# Side-chain swaps in an antibody Fv against an Exiguobacterium CxxH/CxxC protein

The binder covered an acidic helix face and the adjoining loop and strands of its target, a BA_5709 family CxxH/CxxC protein from Exiguobacterium. All structures and binding outcomes here were computed, not measured.

Target sequence: MKKRRRFFFKEEKAVEKKVCKEHVEIALDIIVDETGEYPLLEELSTSGQVKCEFCDADATYVVSSKK

Starting Fv: VH: QVQLQESGPGLVKPSETLSLTCTVSGGSVSRKGRILGWIRQPPGKGLEWIGSIPLNETPYYNPSLKSRVTISVDTSKNQFSLKMNSMTAADTAVYYCARILPFRSPSQPGNLISAFRYWGQGTLVTVSS VL: QSALTQPPSVSGAPGQRVAISCTGSSANIGALDGVHWYQQLPRTAPKLLIYGSSYRASGVPDRFSGSQSGTSASLVITGLQPEDEADYFCQSFDDITGRSVFGTGTKVTVL

Predicted complex (target, then binder):
Amino acid sequence: MKKRRRFFFKEEKAVEKKVCKEHVEIALDIIVDETGEYPLLEELSTSGQVKCEFCDADATYVVSSKK
Amino acid sequence: QVQLQESGPGLVKPSETLSLTCTVSGGSVSRKGRILGWIRQPPGKGLEWIGSIPLNETPYYNPSLKSRVTISVDTSKNQFSLKMNSMTAADTAVYYCARILPFRSPSQPGNLISAFRYWGQGTLVTVSS
Amino acid sequence: QSALTQPPSVSGAPGQRVAISCTGSSANIGALDGVHWYQQLPRTAPKLLIYGSSYRASGVPDRFSGSQSGTSASLVITGLQPEDEADYFCQSFDDITGRSVFGTGTKVTVL
Repeated sequence: MKKRRRFFFKEEKAVEKKVCKEHVEIALDIIVDETGEYPLLEELSTSGQVKCEFCDADATYVVSSKK
Repeated sequence: QVQLQESGPGLVKPSETLSLTCTVSGGSVSRKGRILGWIRQPPGKGLEWIGSIPLNETPYYNPSLKSRVTISVDTSKNQFSLKMNSMTAADTAVYYCARILPFRSPSQPGNLISAFRYWGQGTLVTVSS
Repeated sequence: QSALTQPPSVSGAPGQRVAISCTGSSANIGALDGVHWYQQLPRTAPKLLIYGSSYRASGVPDRFSGSQSGTSASLVITGLQPEDEADYFCQSFDDITGRSVFGTGTKVTVL
């Protein structure tokens, strides 16, 4: 019986941070640290519905590891 | 936050080799997705890209400098280095280390946007006999 | 590719609008990587202002804006302030060679 090699059991789900313009760069840095992948930067289609993860401003961007 | 600090000699004799080191703090040079670079600026003149090195990849060099430049990374010290052979007076400049935080374009997600986000304060290197 | 082309200098009075052009080729600015802009105050390191042609870096006032069309890019400063007196450089990535290319630099003078 072939032994299974140890591998990460983390499912590769997208990591996502919703941020204001002032916190885009820190979110990019965190996504790279957490995933080791180049993050995607997108504008949020509906501003004002979610707060920035790092301050009280409205989130206007999403940084993610999808794809 | 990420900070970069250049170190090395401020004076180099003609024909000698320049050796500079950039120490990174507040972040790792070893993480995939980080690209490190060297840029120089002669006094009163513009910025000239010297070269960049992605983790675990071959360095890219400015073609005009490629024959005399080596960029390397020491992950155990969280540092990267520049060596430039055969220095001349024309190589007198402020030398900056810098780090890209690359990300993918929203309109073309296969494309990589690569701005130099973090810069060292720069170190003046003078080439004089 | 050598350097991206910028005007050597532009000037304006406080409150006015100035624009800085950056001209390249289809291999750099014309590629999909965009154009980045740096401000360099006297005797300091460059500071990222604009990335991906139009995104403002954190802490950069709204009076700075960037755009791109074809193989050219533009940095616009509205409401010009004395502290905007600096050198400005554009930069793009060359998709064919994998190399960074800086512009020739533009000195902004506030009159």

Binder residues carry H: (heavy chain) or L: (light chain), and unprefixed residues belong to the target. Numbering is sequential along each chain. Each variant was built on and compared with the running best, initially the starting Fv.

## L:S58I

In CDR-L2, L:Ser58 made a backbone hydrogen bond to Glu25. Predicted binding with this swap worsened. The isoleucine lay against Lys21 in a shifted pose, and H:Arg31 lost its hold on Asp33. A branched hydrocarbon probably suited this charged edge poorly.

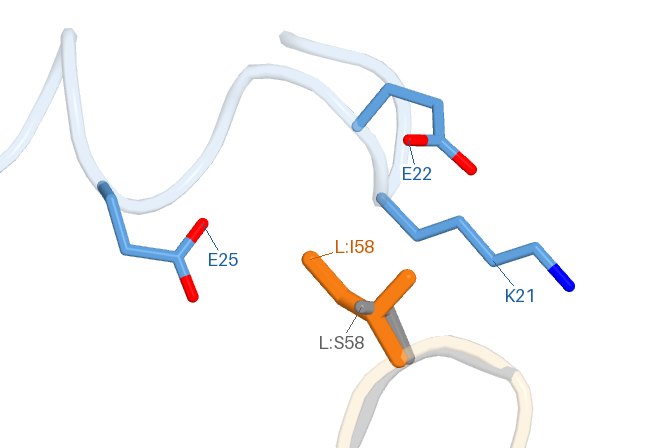
L:S58I near Lys21, Glu22 and Glu25, with the old side chain gray, the new one orange and target residues blue. These views use one predicted model apiece and draw its polar contacts as dashes; the text follows the consensus of the predictions, so the two can differ.

## H:G33L + H:F103R + L:Y55L

H:Gly33 in CDR-H1 grazed Val32 and Tyr38, H:Phe103 in CDR-H3 rested on Leu28, Pro39 and Leu41, and L:Tyr55 in CDR-L2 met Leu41 and Tyr61. What followed from the swaps was a predicted impairment of binding. H:Leu33 found no stable partner, H:Arg103 kept only Leu41, and L:Leu55 only Tyr61. Poorer coverage of the hydrophobic patch was a plausible cause, although no swap was isolated.

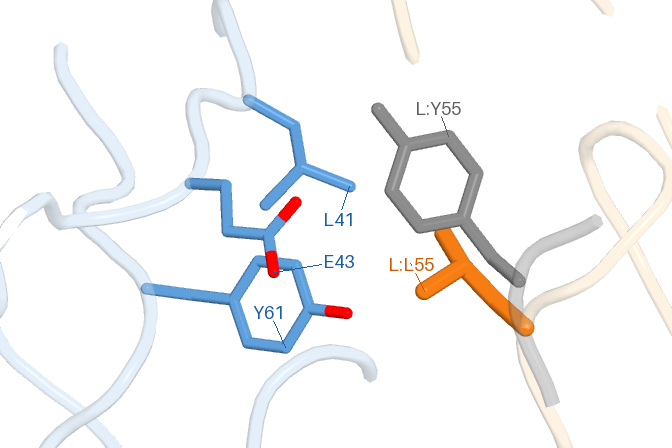
L:Y55L beside Leu41, Glu43 and Tyr61.

## H:K32Q + H:P102I + H:R104V

H:Lys32 touched Gly36, and H:Pro102 touched Tyr38. H:Arg104 lay along Tyr38 and Leu40, hydrogen-bonding to the backbones of Tyr38, Pro39 and Lys66. These changes sharply decreased predicted affinity. No reliable pose emerged, so contacts could not explain the loss.

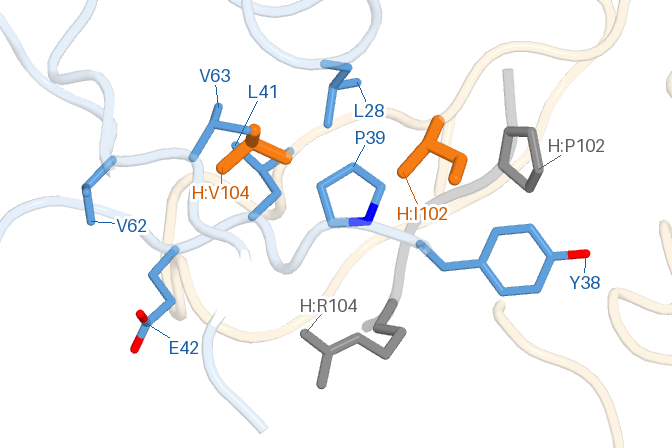
H:R104V and H:P102I overlaid on the earlier pose, near Tyr38, Pro39 and Leu41.

## H:G33R + H:R99V + H:R104K

This variant replaced H:Gly33 near Val32, H:Arg104 along the target loop, and H:Arg99, which formed a salt bridge with Asp29. Predicted binding worsened greatly, and the Fv could not be placed with confidence. Valine could not supply that salt bridge, but either other swap might also have contributed.

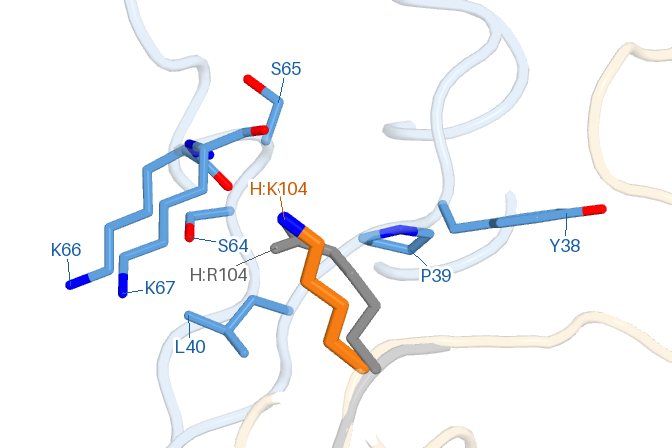
H:R104K overlaid on the earlier pose, near Tyr38, Pro39, Leu40 and Lys66.

## H:R31S + H:K32D + H:P102V

H:Arg31 lay against Asp33 and hydrogen-bonded to its backbone, while H:Lys32 and H:Pro102 contacted Gly36 and Tyr38, respectively. The modelled result was a severe impairment of binding, with no dependable pose. Removing two positive charges and adding a negative one may have set CDR-H1 against the acidic surface.

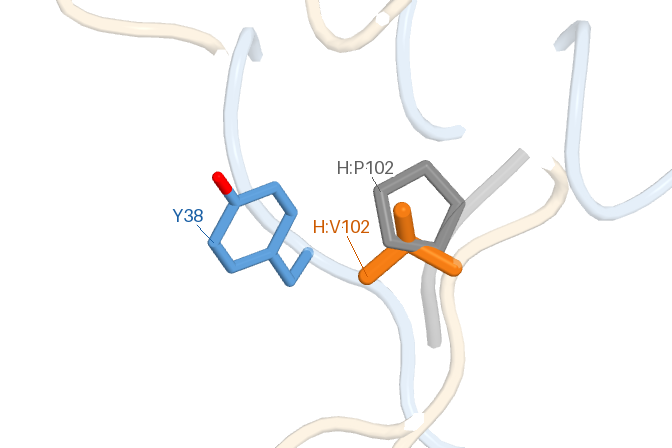
H:P102V overlaid on the earlier pose beside Tyr38.

## H:R99N + H:L101K

Both positions faced the helix, where H:Arg99 paired with Asp29 and H:Leu101 packed against Glu25, Leu28 and Asp29. The swaps greatly decreased computed affinity and left the pose uncertain. Lysine evidently did not compensate for the lost arginine, perhaps because it brought charge close to Leu28.

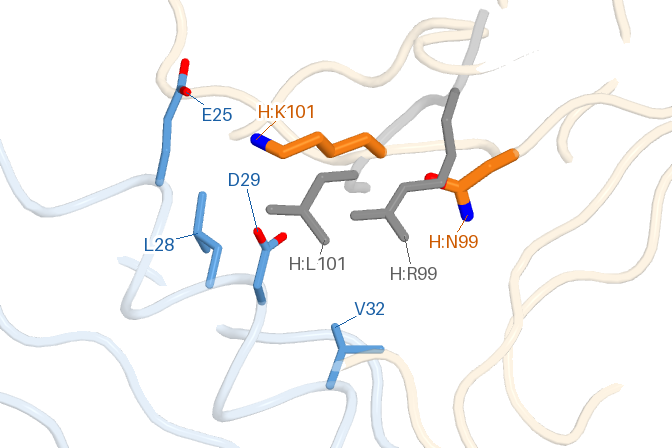
H:L101K and H:R99N with Glu25, Leu28, Asp29 and Val32.

## H:R34D + H:L101A + L:Y55F

H:Arg34 formed salt bridges with Asp29 and Asp33, H:Leu101 sat on the helix, and L:Tyr55 covered Leu41 and Tyr61. Predicted binding with these swaps worsened. L:Phe55 kept both partners, but H:Asp34 and H:Ala101 had no lasting contacts, and the H:Arg99 salt bridge broke as the pose moved. Charge repulsion and lost packing were the likely causes.

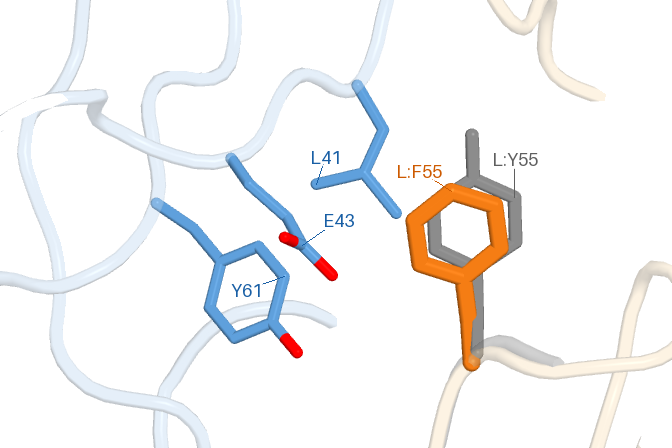
L:Y55F near Leu41, Glu43 and Tyr61, with the old binder overlaid on the new pose.

## H:P102V + H:R104Y + H:P106V

In CDR-H3, H:Pro102 touched Tyr38, H:Arg104 ran along Tyr38 to Leu40, and H:Pro106 rested on Leu41 and Glu42. The predicted effect was enhanced binding, and this variant became the running best.

H:Val102 stayed on Tyr38, H:Tyr104 packed against Arg5, Phe7 and Tyr38, and H:Val106 met Leu40 and Glu42. The backbone bond from position 104 to Pro39 persisted, and both H:Tyr104 and H:Val106 gained backbone bonds to Leu41. Unlike proline, valine has a backbone NH and favors extended structure, so better strand pairing was a plausible explanation, though the swaps were not separated. H:P102V had also appeared in a much weaker variant, which showed how little a combination revealed about one member.

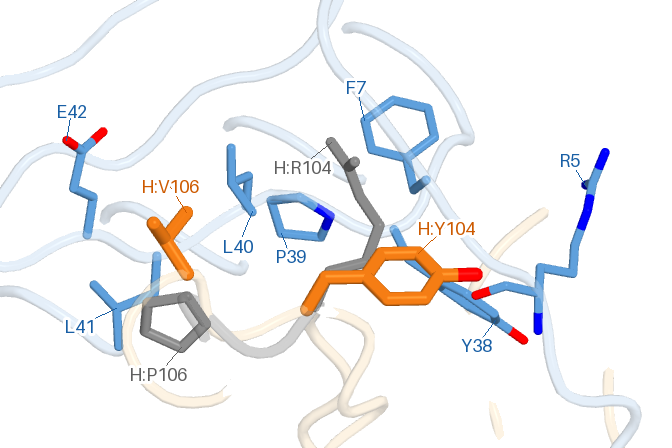
H:R104Y and H:P106V with Arg5, Phe7 and Tyr38 through Glu42, the old binder overlaid on the new pose.

## H:F103L

H:Phe103 occupied the patch formed by Leu28, Pro39 and Leu41. The change did not appreciably alter predicted affinity, and the running best stood. Leucine reached the same residues, suggesting that an aromatic ring was not required.

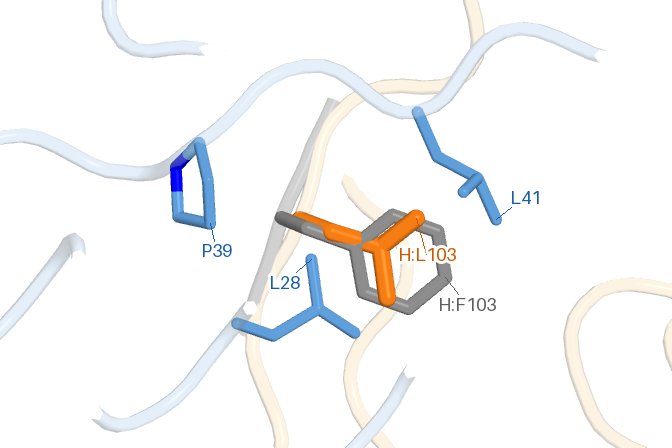
H:F103L against Leu28, Pro39 and Leu41.

## H:R34K + H:F103Y

H:Arg34 paired with Asp29 and Asp33 and touched Val32, while H:Phe103 filled the hydrophobic patch. Predicted binding held, and neither swap was kept. H:Tyr103 preserved the packing, but H:Lys34 made no consistent contact. In the shifted pose, H:Leu55 reached Val32, Glu37 and Tyr38, possibly offsetting the lost salt bridges.

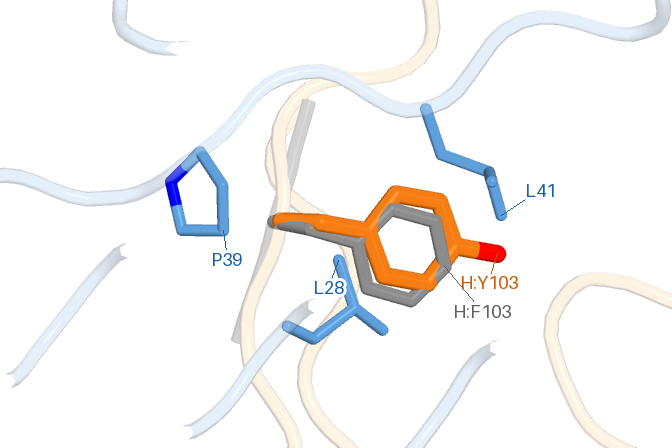
H:F103Y against Leu28, Pro39 and Leu41.

## H:G33S + H:F103I + L:Y51H

H:Gly33 skimmed Val32, Gly36 and Tyr38, H:Phe103 sat in its patch, and the framework residue L:Tyr51 packed against and hydrogen-bonded to Glu25. Impaired binding was predicted. H:Ser33 touched Tyr38, but H:Ile103 retained only Pro39, L:His51 let go of Glu25, and H:Tyr104 lost its backbone bond to Leu41. Isoleucine, branching nearer the backbone than leucine, may have fitted less well, though it was not tested alone.

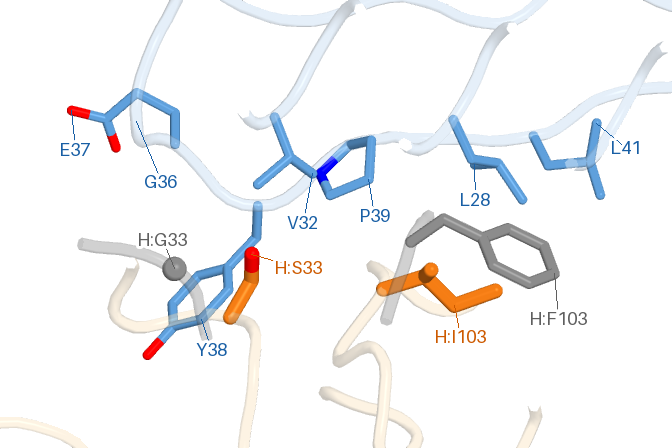
H:F103I and H:G33S near Leu28, Val32, Tyr38, Pro39 and Leu41.

## H:S105A + L:F93M

H:Ser105 lightly brushed Leu40 and Leu41, and L:Phe93 in CDR-L3 had no regular target contact. The swaps left computed affinity about the same and were not retained. H:Ala105 only grazed Leu41 and L:Met93 stayed clear, consistent with peripheral roles for both side chains.

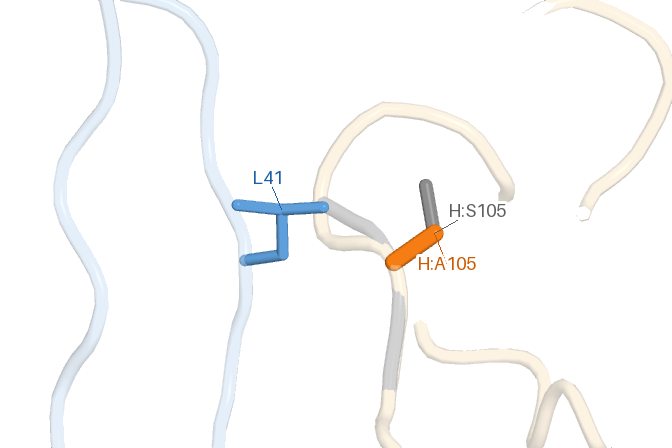
H:S105A beside Leu41.

## L:Y55D

The ring of L:Tyr55 lay on Leu41 and Tyr61. Predicted binding with this swap worsened markedly. Aspartate held neither partner, the pose moved, and CDR-H1 lost contacts with Asp29, Val32 and Gly36. A short carboxylate probably failed to cover this hydrophobic surface and may have been repelled by nearby Glu43.

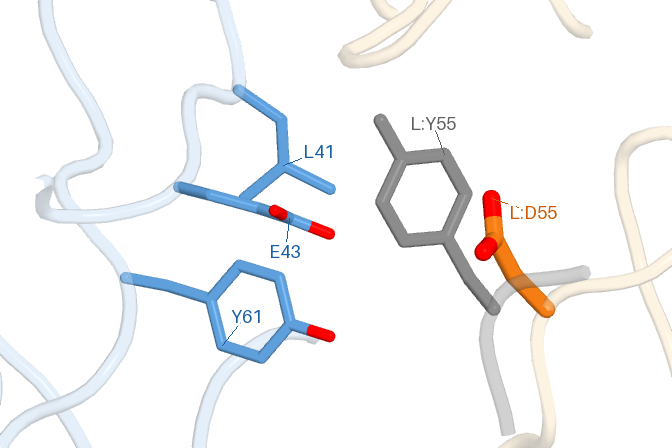
L:Y55D near Leu41, Glu43 and Tyr61.

## L:Y55F

This swap removed only the hydroxyl from L:Tyr55, on Leu41 and Tyr61. No net effect on binding was predicted, and tyrosine was retained. Phenylalanine kept both contacts, which, together with the aspartate result, suggested that the ring did the work.

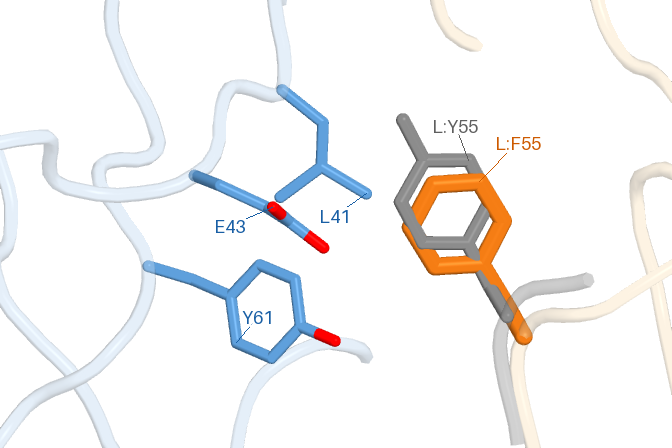
L:Y55F near Leu41, Glu43 and Tyr61.

## H:G33V

H:Gly33 made only glancing contact with Val32, Gly36 and Tyr38. The change increased predicted affinity and gave a new running best. Valine itself had no stable target contact, but the pose shifted: H:Ser30 bonded to the Asp33 backbone, H:Leu55 reached Val32, and H:Arg31 moved from Val32 to Gly36. The benefit may have been indirect, through restriction of a flexible loop.

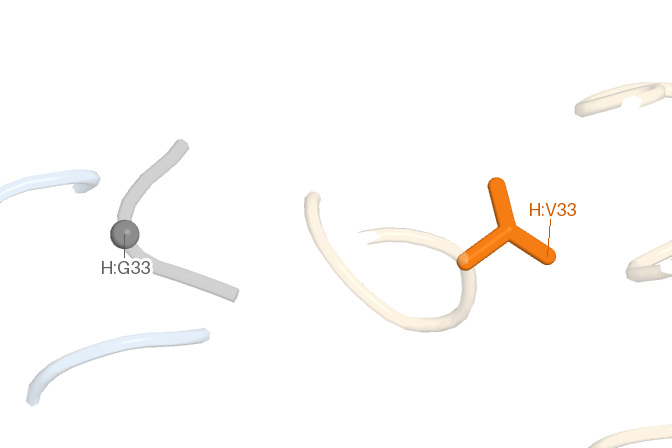
H:G33V with the old binder overlaid on the new pose and no target residue close enough to draw.

## H:I100D + H:A115S

Neither H:Ile100 nor H:Ala115, both in CDR-H3, contacted the target consistently. Predicted binding improved, and both swaps were kept. The new residues also stayed off the target, but the pose adjusted so that H:Val33 packed against Val32 and Gly36, while H:Ser30 and H:Leu55 gave up contacts. Direct contacts did not explain the gain, and a change in loop shape was only a possibility.

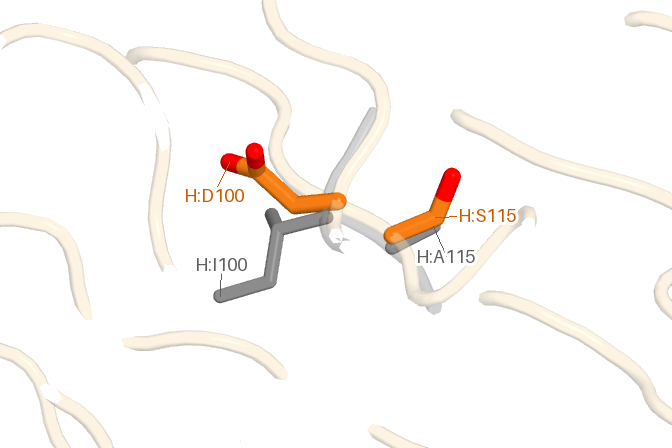
H:I100D and H:A115S with the old binder overlaid on the new pose and no target residue close enough to draw.

## The resulting design and the target's preferences

The best design carried H:G33V + H:I100D + H:P102V + H:R104Y + H:P106V + H:A115S. It had a confidently modelled interface and far better predicted binding than the starting Fv.

Final Fv: VH: QVQLQESGPGLVKPSETLSLTCTVSGGSVSRKVRILGWIRQPPGKGLEWIGSIPLNETPYYNPSLKSRVTISVDTSKNQFSLKMNSMTAADTAVYYCARDLVFYSVSQPGNLISSFRYWGQGTLVTVSS VL: QSALTQPPSVSGAPGQRVAISCTGSSANIGALDGVHWYQQLPRTAPKLLIYGSSYRASGVPDRFSGSQSGTSASLVITGLQPEDEADYFCQSFDDITGRSVFGTGTKVTVL

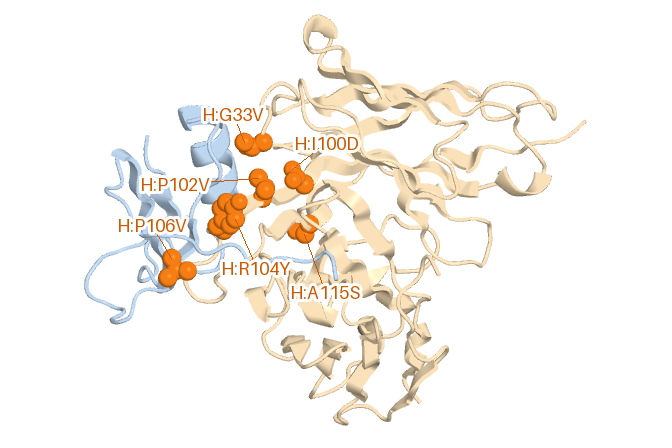
The final complex, with the target pale blue, the binder pale orange and changed side chains as orange spheres.

The predictions favored a CDR-H3 that paired its backbone with Pro39 and Leu41, using H:Tyr104 and H:Val106, with H:Val102 on Tyr38. The adjacent hydrophobic surface suited H:Leu101 on Leu28, phenylalanine, leucine or tyrosine at H:103, and an aromatic ring at L:55. H:Val33, supported indirectly by the H:Asp100 and H:Ser115 pair, ended up against Val32 and the following loop.

On the acidic helix, the favored design placed H:Arg34 and H:Arg99 at Asp29, H:Arg31 at Asp33, and H:Arg117 and L:Tyr51 at Glu25, although lysine at H:34 was tolerated in one combination. The clearest swaps to avoid were aspartate at L:55 and isoleucine in place of the small, polar L:Ser58. Evidence from combined swaps also argued against acidic residues in CDR-H1, loss of H:Arg99, and charged side chains at H:101 or H:103.